A methionine in a short loop, directly beside another at the end of a helix, marks this site on a Spirochaetota anti-sigma factor antagonist.

Target sequence: MDLVIEEKNGEGCDIVALSGRLNGASAPEFKQRIRQIVEGGKSRLILDMAGVSFIDSSGLSALISGLKATREAGGFLRLASLGSQVAAVIKLMMLDRVFDVYADVTAAMP

Starting antibody Fv: VH: EVQLVESGGGLVQPGGSLRLSCAASGFTSDFSVWHWVRQAPGKGLEWVAVIRPVVDLIAYADSVKGRFTISADTSKNTAYLQMNSLRAEDTAVYYCARLETGIGGIKQYWGQGTLVTVSS VL: DIQMTQSPSSLSASVGDRVTITCRASQDIEKYLAWYQQKPGKAPKLLIYSANNLASGVPSRFSGSGSGTDFTLTISSLQPEDFATYYCQQYYSPPGTFGQGTKVEIK

Co-folded model of the target and the binder:
Amino acid sequence: MDLVIEEKNGEGCDIVALSGRLNGASAPEFKQRIRQIVEGGKSRLILDMAGVSFIDSSGLSALISGLKATREAGGFLRLASLGSQVAAVIKLMMLDRVFDVYADVTAAMP
Amino acid sequence: EVQLVESGGGLVQPGGSLRLSCAASGFTSDFSVWHWVRQAPGKGLEWVAVIRPVVDLIAYADSVKGRFTISADTSKNTAYLQMNSLRAEDTAVYYCARLETGIGGIKQYWGQGTLVTVSS
Amino acid sequence: DIQMTQSPSSLSASVGDRVTITCRASQDIEKYLAWYQQKPGKAPKLLIYSANNLASGVPSRFSGSGSGTDFTLTISSLQPEDFATYYCQQYYSPPGTFGQGTKVEIK
């Protein structure tokens, strides 16, 4: 199991904490969990990525899918606490102007 | 096996046009960032343009804005560079490049380049 | 555009030497700097990203450092296959500009 996904309620939003690797093996589970959360009426999400050590192209595609799903539902998907590998990949792939990125969960709160 | 192949270079007069192609194989077509980078004979590298098709991100170097157009056909896994109003200073080898992230970390793939010569 | 200035423009060194190449940005680019190696007749190869992270398959004798405006590529023990031209590139904002290059010659 490469990825642990934990959801908890915040004030006016929900925090989805990720731990492990977001890659081709774990991306389907991540996509499914975000879909379930949004279909359950929760569309204002903060991804706490402090525990994410690795992301690849499959993981980036999954993040984009989650961003689209939350925006279509009228909410947001905010990324918080990016590690160095994740931040580097997002910047190199020109996605730093696509995602809303915050230093930590507190800064990402609405 | 990951591979990029550029084509479409050649000799053209100033004011002319060329269309370069960059065909990719071995990548996932839905997630791509395509770069064009050129190198004039005996000179250094110059970034030309970038496209991120899924999010419609496009940017150009100031030296080519208004004359060059980057596009992509994700169904063919191919990027294009339409070059209009060519000038002598556009003479260069044109490379396409893509970034891949995977098991071994970050690796960037480049084609072997296609030569564009703009001369009277 | 963000200008990138490399120093030196060329150098000669012996196998086993420690080689240092510097790159200066015209404005703060945080750590969004890459280093490339290019051998004659070949396409460039990414060595370093985010100033100090090795790309896949790059030997550990290559290292990078710096942030802000001043950056350094170091080859700790020069090998014969390291004969090449080296470029820095900022990717802080488009256009992702390159330095003018540093040619490394092996004595």

All structures and binding effects here are computed, not measured, and may be mistaken. Residues are numbered sequentially along each chain. Each design is built on and compared with the reference, the best design so far, initially the starting Fv.

Problem: Heavy-chain Phe31, in CDR-H1, lies against target Ser57, Leu60, Met93 and Leu95. What happens on changing Phe31 to Asp?

Solution: Predicted binding is greatly improved, and this design becomes the reference. Asp only grazes target Ser61 and Ile64, while light-chain Pro94 gains contact with target Arg97. A small polar group may suit this spot, but the contacts hardly explain so large a gain.

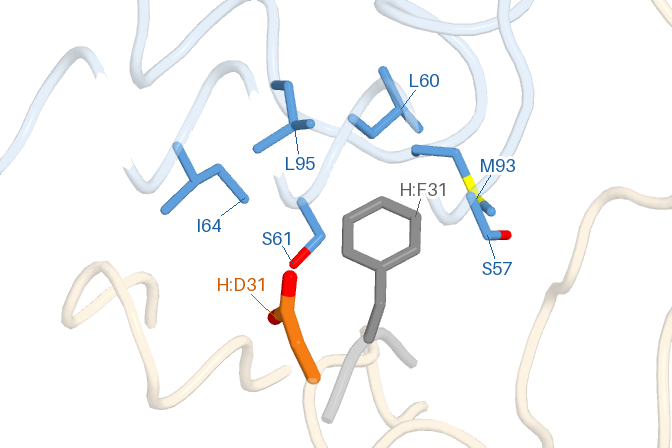
Heavy-chain Phe31 (gray) to Asp (orange), with target Ser57, Leu60, Ser61, Ile64, Met93 and Leu95 in blue. Here and below, any dashes link polar atoms that lie close in one sampled model; the description keeps to bonds found in a majority of the models.

Problem: Light-chain Tyr32, in CDR-L1, rests on target Lys91. How does Tyr32 to Phe fare?

Solution: It scores below the reference. Phe still touches the lysine, suggesting that the hydroxyl contributes something beyond ring packing.

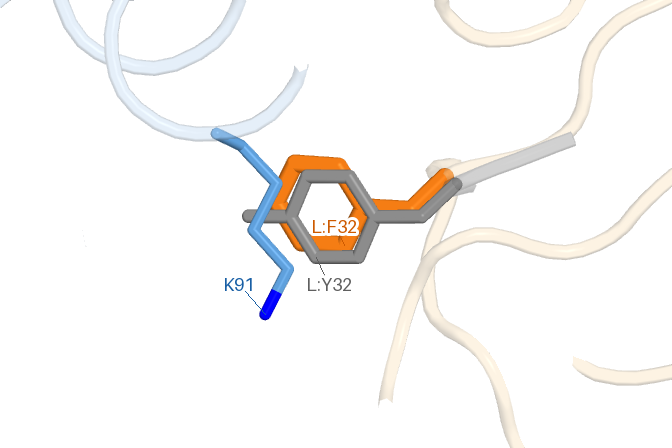
Light-chain Tyr32 to Phe, with target Lys91.

Problem: In CDR-H2, heavy-chain Leu57 contacts target Met94 and Arg97. What follows from Leu57 to Ala?

Solution: The modelled interaction gets much weaker. Ala keeps the methionine contact but loses the arginine, probably because a methyl group cannot fill the leucine's space.

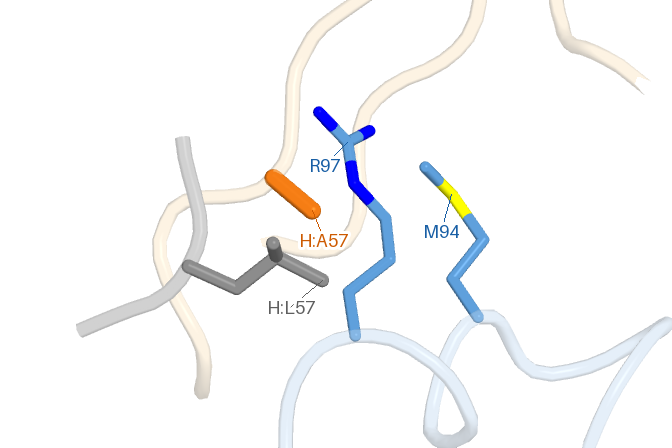
Heavy-chain Leu57 to Ala, with target Met94 and Arg97.

Problem: Heavy-chain Ile103, in CDR-H3, has no lasting contact with the target. What does Ile103 to Pro do?

Solution: Predicted binding is essentially unchanged, and the reference stays. Pro merely brushes target Phe54, so this position seems peripheral.

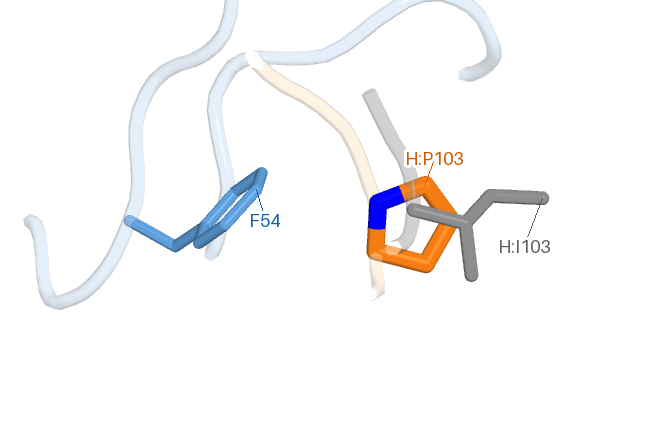
Heavy-chain Ile103 to Pro, with target Phe54.

Problem: Light-chain Pro94, in CDR-L3, sits against target Arg97. How does Pro94 to Gln compare?

Solution: It scores about level with the reference and is not kept. Gln contacts target Met94 instead, perhaps an even trade.

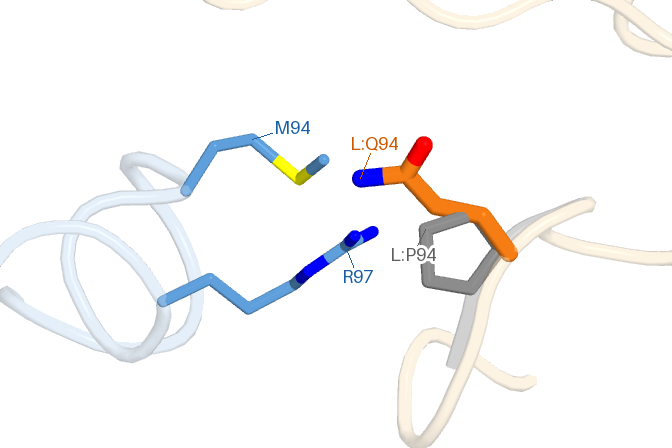
Light-chain Pro94 to Gln, with target Met94 and Arg97.

Problem: Heavy-chain Val33, in CDR-H1, touches target Met93, while light-chain Ser93, in CDR-L3, has no regular target partner. What comes of combining Val33 to Ala with Ser93 to Thr?

Solution: Predicted affinity is higher, and both changes enter the reference. Neither new residue holds a target contact, but heavy-chain Asp31 now packs against and hydrogen-bonds to target Ser61, while the backbone of heavy-chain Val54 loses its bond to target Lys68. The loops may settle more favorably, though neither change can be credited alone.

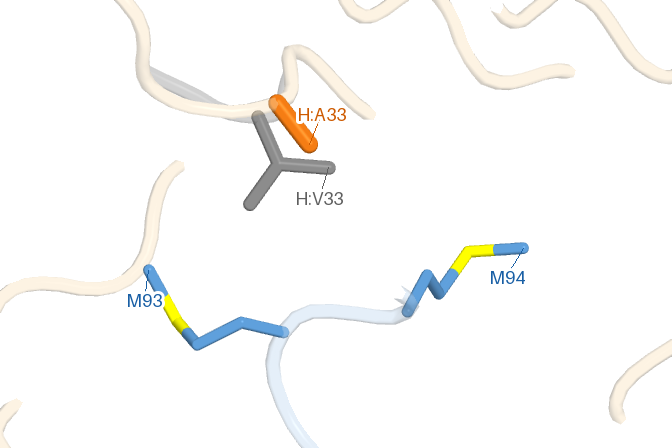
Heavy-chain Val33 to Ala, with target Met93 and Met94.

Problem: In this new reference, heavy-chain Leu57 lies on target Met94. What does Leu57 to Ala do here?

Solution: It is predicted to impair binding severely. Ala loses the methionine and only skims target Val98, again suggesting too little nonpolar bulk.

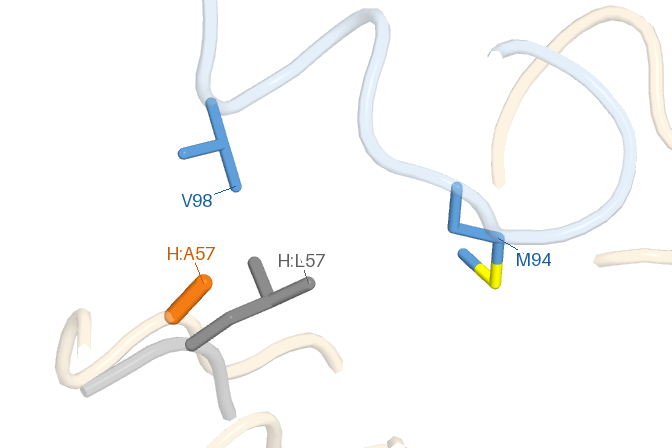
Heavy-chain Leu57 to Ala, with target Met94 and Val98.

Problem: Heavy-chain Thr101, in CDR-H3, contacts target Asp56 and Val89 and hydrogen-bonds to target Ser57 through backbone and side chain. Light-chain Tyr91, in CDR-L3, covers target Lys91 and Leu92. What results from Thr101 to Gly with Tyr91 to Leu?

Solution: Predicted binding is sharply reduced. Gly retains only backbone bonding to the serine, and Leu loses the lysine. Lost packing at either position could be responsible.

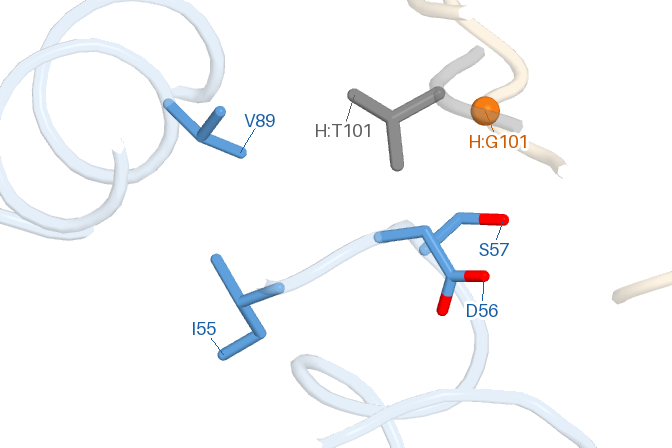
Heavy-chain Thr101 to Gly, with target Ile55, Asp56, Ser57 and Val89.

Problem: Heavy-chain Arg52, in CDR-H2, hydrogen-bonds to the backbone of target Met93 and leans on target Leu95. How does Arg52 to Asn fare?

Solution: Predicted affinity is lower. Asn loses the bond and scarcely reaches the leucine, and heavy-chain Leu57 comes off target Met94. Arginine's length probably matters.

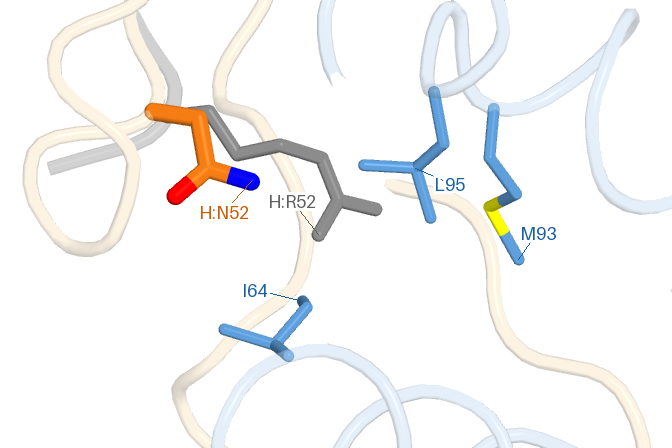
Heavy-chain Arg52 to Asn, with target Ile64, Met93 and Leu95.

Problem: In CDR-H3, heavy-chain Leu99 meets target Leu92 and Met93. What is the effect of Leu99 to Phe?

Solution: The modelled interaction is about as strong as before, and Leu stays. Phe touches the same pair, so either nonpolar side chain seems to serve.

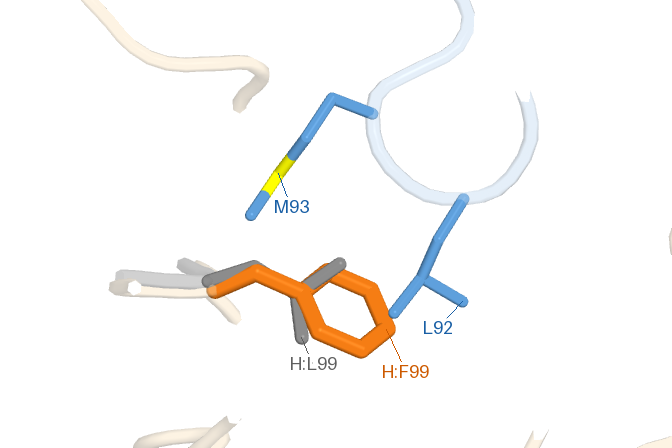
Heavy-chain Leu99 to Phe, with target Leu92 and Met93.

Problem: Heavy-chain Thr101 engages target Asp56, Ser57 and Val89, and light-chain Tyr91 engages target Lys91 and Leu92. What about Thr101 to Leu together with Tyr91 to Leu?

Solution: This design scores far below the reference. Heavy-chain Leu101 keeps the packing but only part of the bonding to the serine, while light-chain Leu91 hardly reaches its partners. The missing ring is a plausible cause, though the pairing cannot establish it.

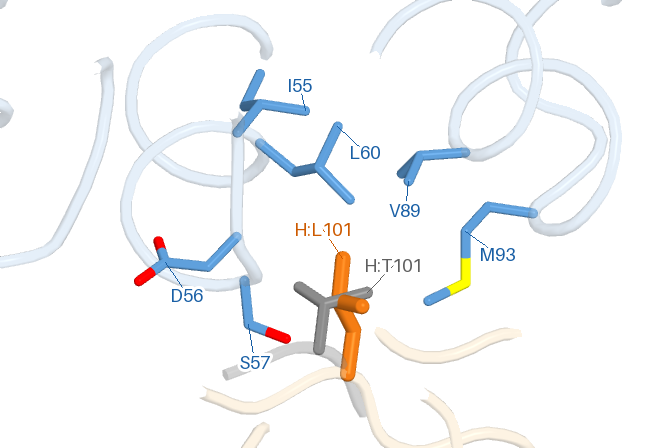
Heavy-chain Thr101 to Leu, with target residues including Asp56, Ser57 and Val89.

Problem: Light-chain Tyr91 lies across target Lys91 and Leu92. What does Tyr91 to Phe do alone?

Solution: Predicted affinity is much lower. Phe keeps both contacts, so they do not explain the drop. The hydroxyl appears important, perhaps for positioning the surrounding loops.

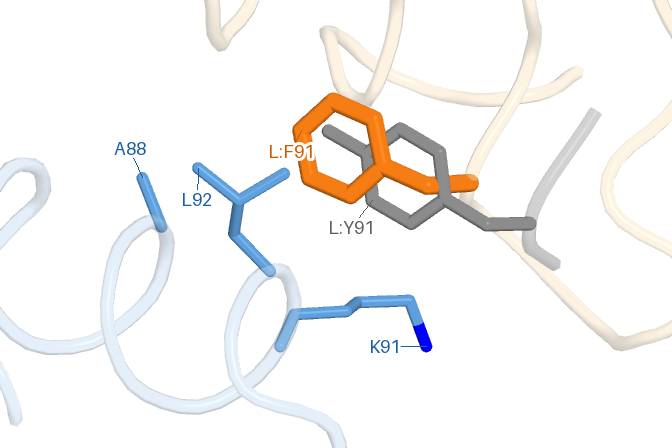
Light-chain Tyr91 to Phe, with target Ala88, Lys91 and Leu92.

Problem: Heavy-chain Leu57 rests against target Met94. How does Leu57 to Lys compare?

Solution: The modelled interaction gets far weaker. Lys leaves the methionine and only grazes target Arg97 and Val98, and light-chain Pro94 loses that arginine. Length evidently cannot replace nonpolar fit, and the neighboring positive charges may repel.

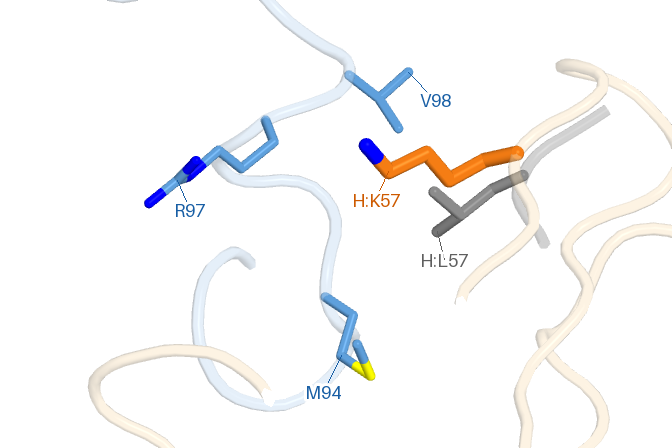
Heavy-chain Leu57 to Lys, with target Met94, Arg97 and Val98.

Problem: Heavy-chain Ser29, in CDR-H1, lightly touches target Ser57 and Ser61. What follows from Ser29 to Gly?

Solution: Predicted binding is about the same, so the reference stands. Gly makes no consistent contact, implying that those light touches contribute little.

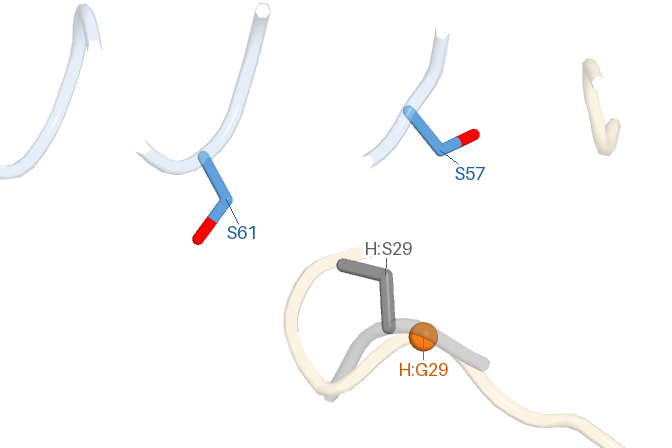
Heavy-chain Ser29 to Gly, with target Ser57 and Ser61.

Problem: Heavy-chain Thr101 sits against target Asp56 and Val89, with its hydroxyl and backbone bonded to target Ser57. What does Thr101 to Val do?

Solution: It is predicted to improve binding, and this design becomes the reference. Val preserves the packing and backbone bonds, although the serine loses its bonds to the hydroxyl and to heavy-chain Glu100. A similarly branched but nonpolar side chain may suit target Val89 and cost less to bury.

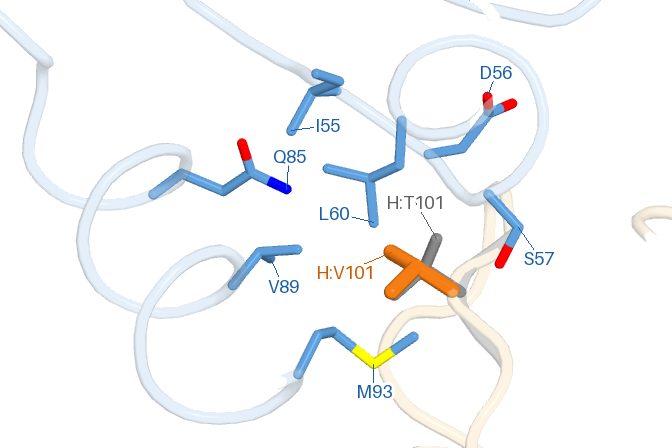
Heavy-chain Thr101 to Val, with target residues including Asp56, Ser57 and Val89.

Problem: Heavy-chain Leu57 now touches both target Met94 and Val98. How does Leu57 to Ala fare in this setting?

Solution: Predicted binding is reduced. Ala loses the methionine and retains only a faint touch on the valine, consistent with a need for leucine's larger nonpolar surface.

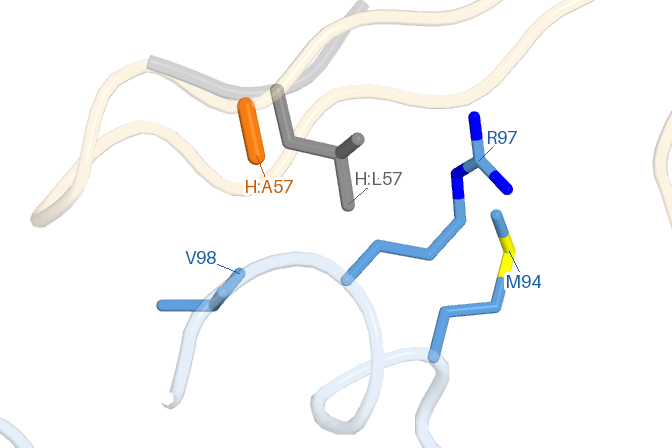
Heavy-chain Leu57 to Ala, with target Met94, Arg97 and Val98.

The best design overall carries heavy-chain Phe31 to Asp, Val33 to Ala and Thr101 to Val, plus light-chain Ser93 to Thr. It scores far above the start, and its interface is modelled with confidence.

Final sequence: VH: EVQLVESGGGLVQPGGSLRLSCAASGFTSDDSAWHWVRQAPGKGLEWVAVIRPVVDLIAYADSVKGRFTISADTSKNTAYLQMNSLRAEDTAVYYCARLEVGIGGIKQYWGQGTLVTVSS VL: DIQMTQSPSSLSASVGDRVTITCRASQDIEKYLAWYQQKPGKAPKLLIYSANNLASGVPSRFSGSGSGTDFTLTISSLQPEDFATYYCQQYYTPPGTFGQGTKVEIK

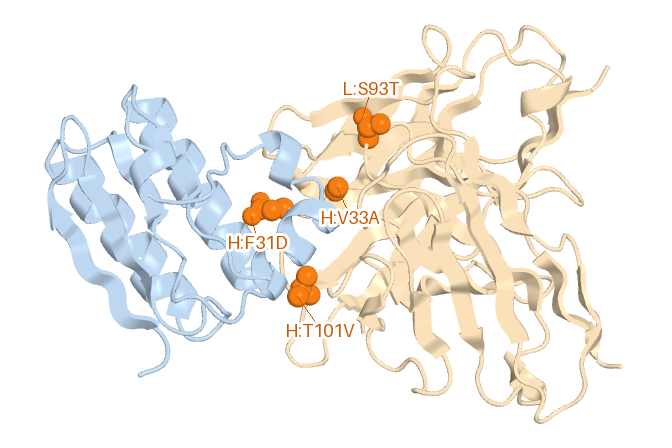
The final complex, with the target pale blue, the binder pale orange and side chains that differ from the start as orange spheres.

The predictions favor nonpolar cover for the target's hydrophobic stretch: heavy-chain Leu57 on target Met94 and Val98, and Leu or Phe at heavy-chain position 99 on target Leu92 and Met93. They also favor heavy-chain Val101, which fits against target Asp56 and Val89 while its backbone bonds to target Ser57.

The preferred polar partners are heavy-chain Asp31 at target Ser61, the long heavy-chain Arg52 reaching the backbone of target Met93, and light-chain Tyr32 and Tyr91 beside target Lys91. Heavy-chain Ala33 and light-chain Thr93 are supported only as a pair, while heavy-chain positions 29 and 103 and light-chain position 94 tolerate the changes tried. The predictions argue against removing either of those tyrosine hydroxyls and, in the heavy chain, against Phe at position 31, Asn at 52, and Ala or Lys at 57.